The target was a thioredoxin from Clostridiaceae, one of a family of small proteins that reduce disulfide bonds. The site addressed by the binder was a largely helical surface, bordered by a loop and the strand that follows it.

Target sequence: MIPNIYDTDFMKEVLNEEKLVLVDFSAIWCGPCKMVAPILEEIAYENDNVKIVKMDVDVSPFISRKYRINSIPNIKFFKNGRVVDEIIGFVPKRQIEEVINRNLEQYIDEEF

Starting sequence of the 88-residue minibinder: SMEELLERLENNLDKFDIAIIMYTQAKKRGDKELAEEFMGNIEKYKEKIMKVFELIEEGEMTEEQEEEAEELEELFKELLRRLERALQ

Folding the sequences together gives this model.
Amino acid sequence: MIPNIYDTDFMKEVLNEEKLVLVDFSAIWCGPCKMVAPILEEIAYENDNVKIVKMDVDVSPFISRKYRINSIPNIKFFKNGRVVDEIIGFVPKRQIEEVINRNLEQYIDEEF
Amino acid sequence: SMEELLERLENNLDKFDIAIIMYTQAKKRGDKELAEEFMGNIEKYKEKIMKVFELIEEGEMTEEQEEEAEELEELFKELLRRLERALQ
């Protein structure tokens, strides 16, 4: 189950995390966000190389504002403390997986 | 490399920014323990940022990298002003 985190958790749970982190910015009033949530649960269950967390933009407005979340659902991909990718709106599972795979440093060692 | 140093600088600036925001909110709520925790983070990342600037000064930069470093330095100055206001 994907945990909800708050503004005060963000540095510890996202920026200081060693894994690739997907942050699902959502809100309880967002219908398309409800369609994305089960897809992210499947990915979290299947893939130990990523960390996935949720942030409610109404409950945690400071992080949402800092990262300029202007529409939801918005999935931001964090690696080494920075945003490396983003998905805005609903997309199918395969598309999320493609973005994950291109950002996984552990599986792609391009510079033997 | 200079590219890695600029990336490290940007990451530490993001952490510094967030620590100042969270400190300010904890202080407004009267949550002294949380405020002290984020002040520790503020001091930690301020020190890391200053160290990275020292390392950057020793290296050579392309014109593009110089522009990026100047933007990050301006951001650091802005964050220091916000910190100063938060401490008052």

All structures here were predicted, and each effect reflects a computed assessment of the interface rather than a measurement. Every design made one replacement in the parent sequence, meaning the best sequence up to that point, and was compared with it.

The first design, Y45V in the binder's second helix, ranked worse. Tyr45 had rested against target Met11, and with valine the complex could not be modelled reliably. The short, branched side chain probably could not reach as far as the aromatic ring.

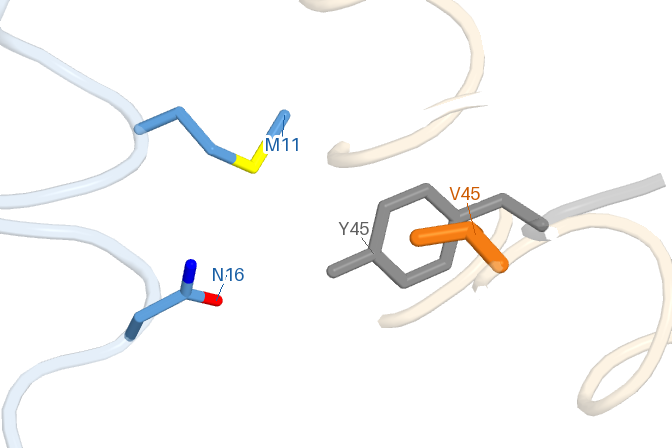
Y45V is shown with the old side chain in gray, the new one in orange, and target Met11 and Asn16 in blue. Here and below, any dashes link polar atoms that lie close in one sampled model; only those that persist from model to model count as bonds in the text.

I18V, in the binder's first helix, was predicted to be neutral. Ile18 had nestled among target Phe10, Met11, Ile63 and Lys66, and valine, one carbon smaller, kept these partners and added Leu15. Elsewhere, gains such as binder Asp17 packing against target Lys66 may have offset losses such as binder Met22 leaving target Phe62. The parent sequence stayed unchanged.

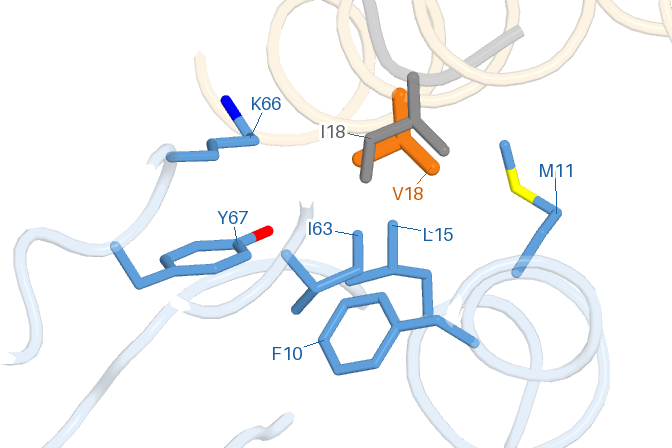
I18V is shown among target Phe10, Met11, Leu15, Ile63, Lys66 and Tyr67.

Predicted affinity fell with Q25R, farther along the first helix. Gln25 had lain against target Phe62, whereas the arginine design had no dependable placement on the target. A longer, charged side chain may have been harder to accommodate beside that ring.

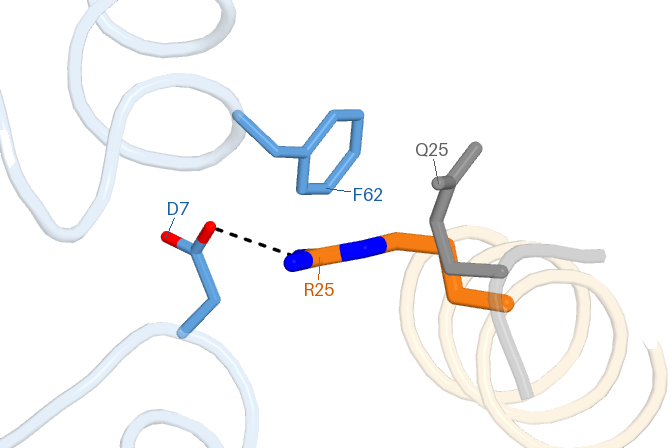
Q25R appears beside target Asp7 and Phe62.

N11S, also in the first helix, ranked far better. Asn11 had formed a hydrogen bond to the backbone of target Asn80 and leaned on Arg82. Serine preserved the bond and settled against target Gly81 instead. Since glycine has no side chain, a small polar partner can approach its backbone closely, which may explain the gain. This design became the parent sequence.

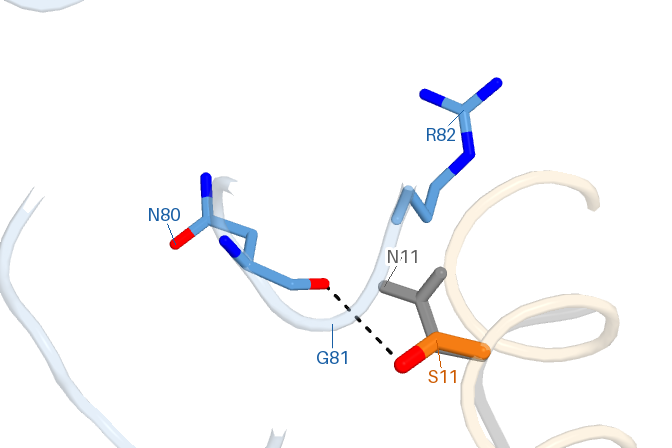
N11S is drawn with target Asn80, Gly81 and Arg82.

One helical turn away, D14L was predicted to be highly deleterious. Asp14 had contacted target Lys66 and formed a salt bridge with it, and no trustworthy complex emerged with leucine. Leucine's side chain can neither pair with a charge nor make hydrogen bonds, so the result suggested that this position needed a polar group.

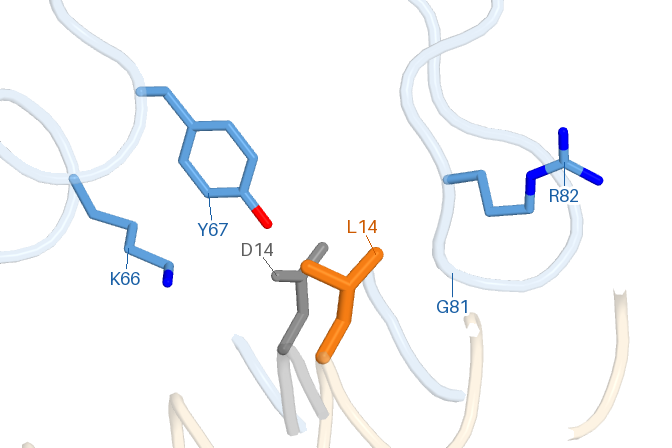
D14L is shown near target Lys66, Tyr67, Gly81 and Arg82.

The design with N41Y, in the second helix, was predicted to bind better. Both asparagine and tyrosine touched target Met11, but an aromatic ring plausibly offered methionine a broader, less polar surface. Binder Ser11 also picked up a contact with target Arg82. Tyr41 joined Ser11 in the parent sequence.

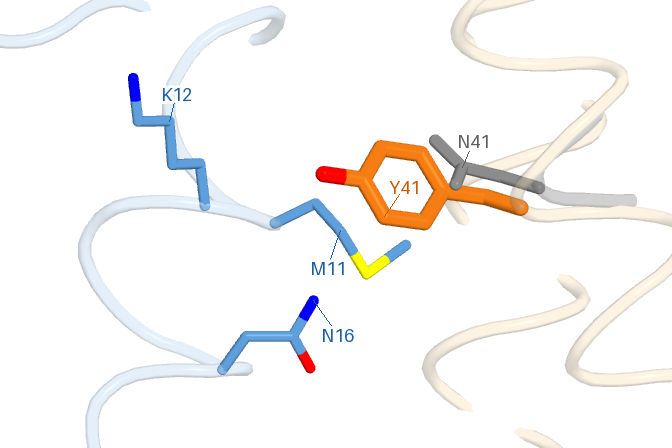
N41Y appears with target Met11, Lys12 and Asn16.

Back in the first helix, K15I ranked far worse. Lys15 had packed against target Met11 and Leu15 while hydrogen bonding to Asn16; with isoleucine, the binder's position became uncertain. Lysine combines a flexible hydrocarbon stem with a polar tip, and isoleucine presumably could not supply the same reach or replace the bond.

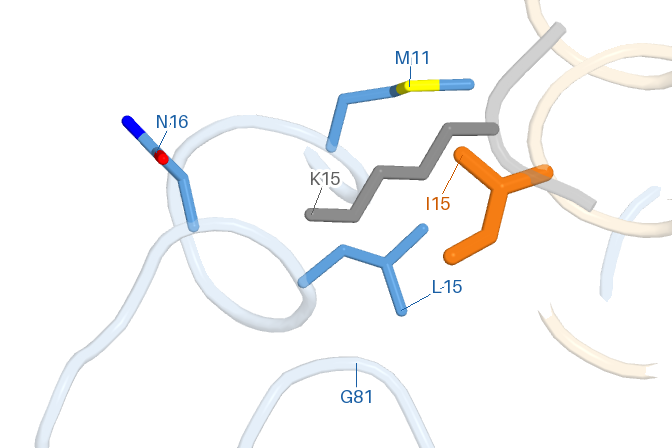
K15I is drawn alongside target Met11, Leu15, Asn16 and Gly81.

With Y41G, predicted affinity fell sharply. Tyr41 had covered target Met11, but glycine made no consistent contact, and binder Ser11 traded target Arg82 for Gly81. Losing the ring probably cost useful packing, and glycine's flexibility may also have weakened the second helix.

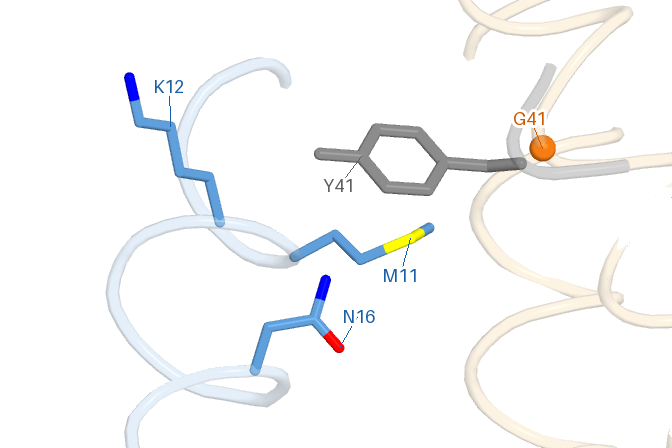
Y41G is shown next to target Met11, Lys12 and Asn16.

I18V, now in a parent sequence containing Ser11 and Tyr41, was predicted to be beneficial. Valine kept isoleucine's contacts with target Met11, Ile63 and Lys66, gave up Phe10 and Tyr67, and gained Leu15. Binder Asp17 and Ile21 newly packed against target Lys66, binder Ser11 regained target Gly81, and binder Met22 lost target Phe62. The smaller residue may have let the helix seat differently. Val18 was carried forward, illustrating that a once neutral replacement can matter after other positions change.

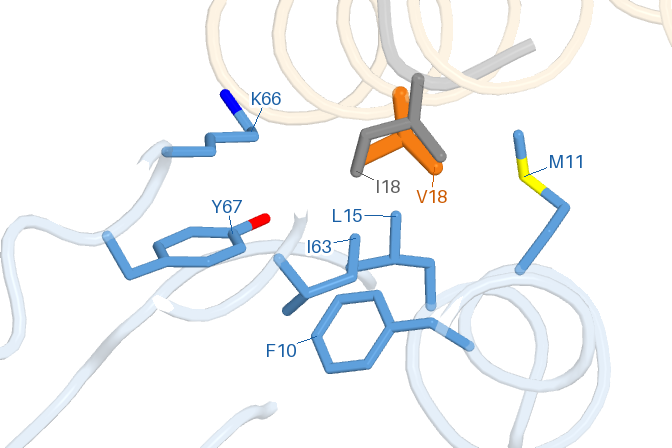
I18V is pictured with target Phe10, Met11, Leu15, Ile63, Lys66 and Tyr67.

E7D, early in the first helix, was predicted to be tolerated, ranking about level with the parent sequence. Binder Glu7 had touched target Arg82, and the shorter aspartate kept that contact while adding a salt bridge. Exposed ion pairs compete with water and often contribute little, as may have happened here. Glu7 was retained.

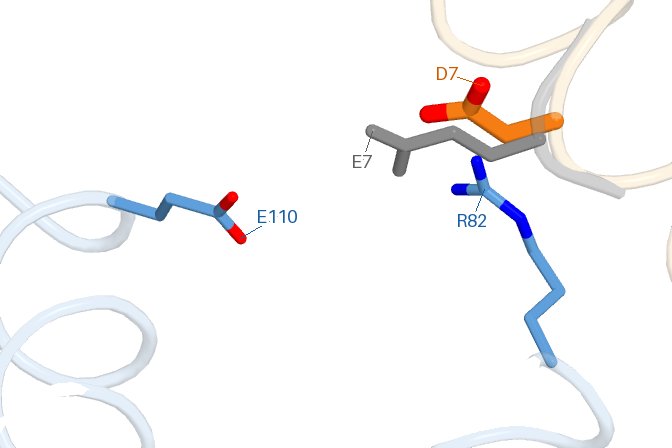
E7D appears with target Arg82 and Glu110.

Y45V, repeated in the current parent sequence, was predicted to be severely damaging. By now Tyr45 both lay against target Met11 and hydrogen bonded to Asn16, whereas valine had no lasting contact with the target. The forfeited hydrogen bond may be why the penalty was larger than before.

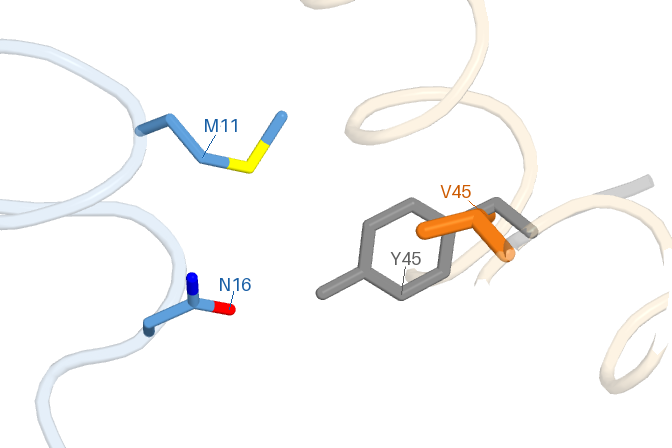
Y45V is drawn beside target Met11 and Asn16.

The V18E design was predicted to bind far worse. Val18 had been surrounded by target Met11, Leu15, Ile63 and Lys66, and glutamate yielded no reliable binding arrangement. Burying a carboxylate among mostly hydrophobic residues likely cost more than the nearby lysine could repay.

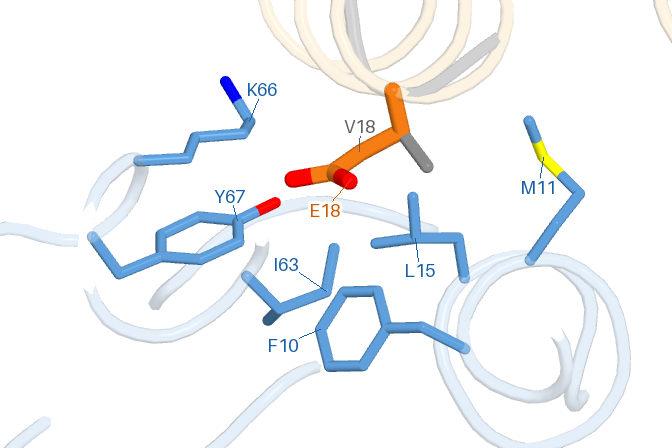
V18E is overlaid on the parent's pose, amid target Phe10, Met11, Leu15, Ile63, Lys66 and Tyr67.

S11N, which restored the starting residue, ranked worse. Asparagine maintained the hydrogen bond to the backbone of target Asn80 and the contact with Arg82, but lacked serine's contact with Gly81. This supported the idea that a close fit against the loop distinguished the two side chains.

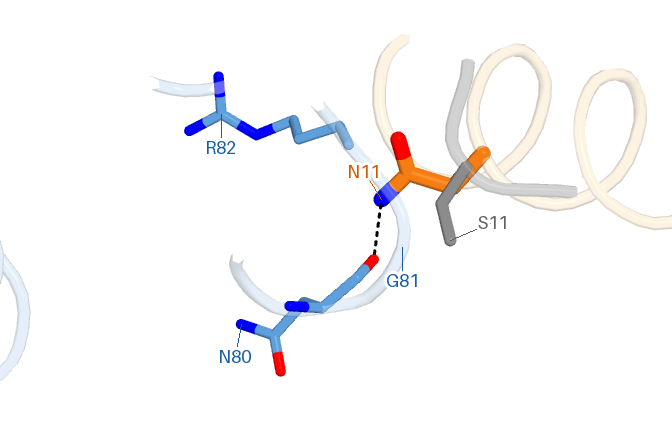
S11N is shown facing target Asn80, Gly81 and Arg82.

Predicted affinity fell steeply with V18L. Leucine kept valine's contacts with target Met11, Ile63 and Lys66 but exchanged Leu15 for Phe10. Binder Asp14 gained a hydrogen bond to target Tyr67, and binder Met22 reached target Phe62. However, binder Ser11 stopped packing against target Gly81 and Arg82, as did binder Asp17 against target Lys66. Because the equally large isoleucine had been much better accommodated, shape was the likelier cause: leucine branches farther from the backbone and may have displaced the helix.

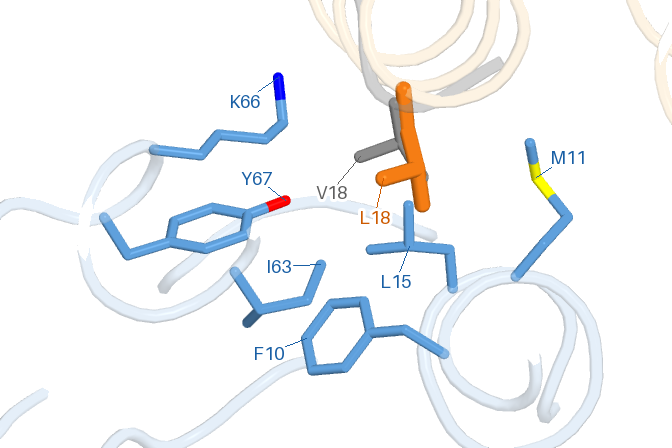
V18L appears among target Phe10, Met11, Leu15, Ile63, Lys66 and Tyr67.

M22Y, a turn farther along the first helix, was predicted to be strongly deleterious. Met22 had fitted against target Asp7 and Thr8, while the tyrosine design could not be placed with confidence. A rigid ring may have been too bulky for a space that flexible methionine could adapt to.

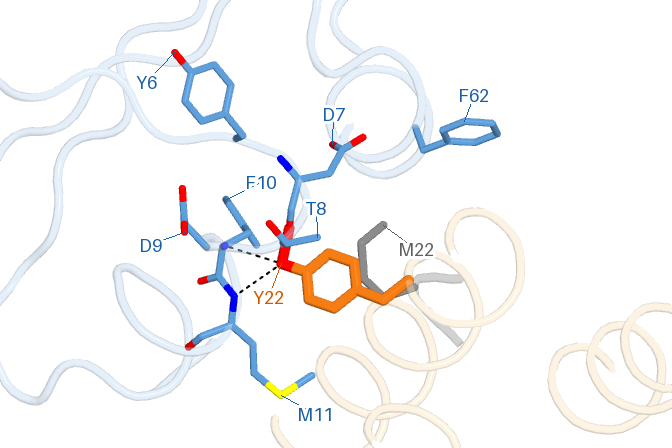
M22Y is drawn with target residues including Asp7, Thr8, Met11 and Phe62.

D14N, in the same helix, was predicted to be advantageous. Asp14's packing and salt bridge with target Lys66 gave way to a hydrogen bond from asparagine to the backbone of target Gly81. The amide is similar in size to the carboxylate but can donate hydrogen bonds as well as accept them. Together with D14L, this suggested that polarity mattered here more than charge, perhaps because binder Asp17 still paired with target Lys66. Asn14 was kept.

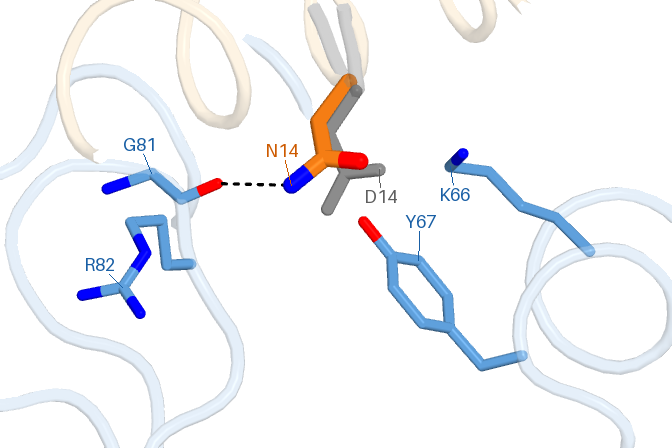
D14N is pictured near target Lys66, Tyr67, Gly81 and Arg82.

The best design overall combined N11S, D14N, I18V and N41Y. It ranked far better than the starting sequence, and its interface was modelled with confidence.

Final sequence: SMEELLERLESNLNKFDVAIIMYTQAKKRGDKELAEEFMGYIEKYKEKIMKVFELIEEGEMTEEQEEEAEELEELFKELLRRLERALQ

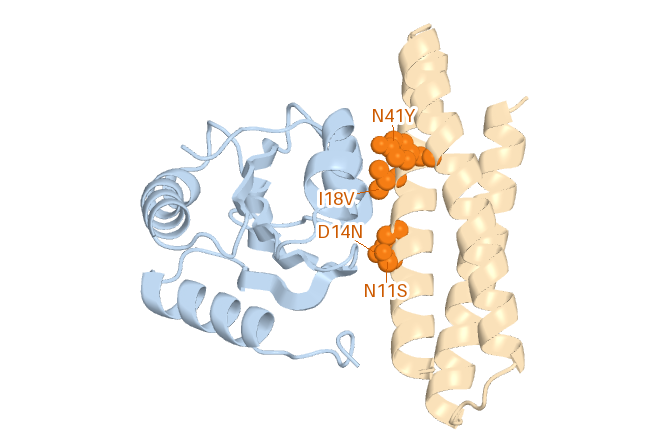
The whole final complex is shown with the target in pale blue, the binder in pale orange, and side chains that differ from the start as orange spheres.

Against this target, the predictions favored a compact hydrophobic residue at binder position 18, ideally valine, set among target Met11, Leu15, Ile63 and Lys66. Small, uncharged polar residues, binder Ser11 and Asn14, were preferred for hydrogen bonding to the target loop backbone at Asn80 and Gly81. Around target Met11, the favored binder side chains were long or aromatic: Lys15, Tyr41 and Tyr45, with Lys15 and Tyr45 also bonding to target Asn16. Flexible Met22 suited target Asp7 and Thr8, and neutral Gln25 suited target Phe62. Acidic binder residues complemented target Arg82 and Lys66, with either acid serving at position 7. On the binder, the predictions argued against leucine or glutamate at 18, purely hydrophobic replacements at 14 and 15, a bulky ring at 22, arginine at 25, and trimming the tyrosines at 41 and 45.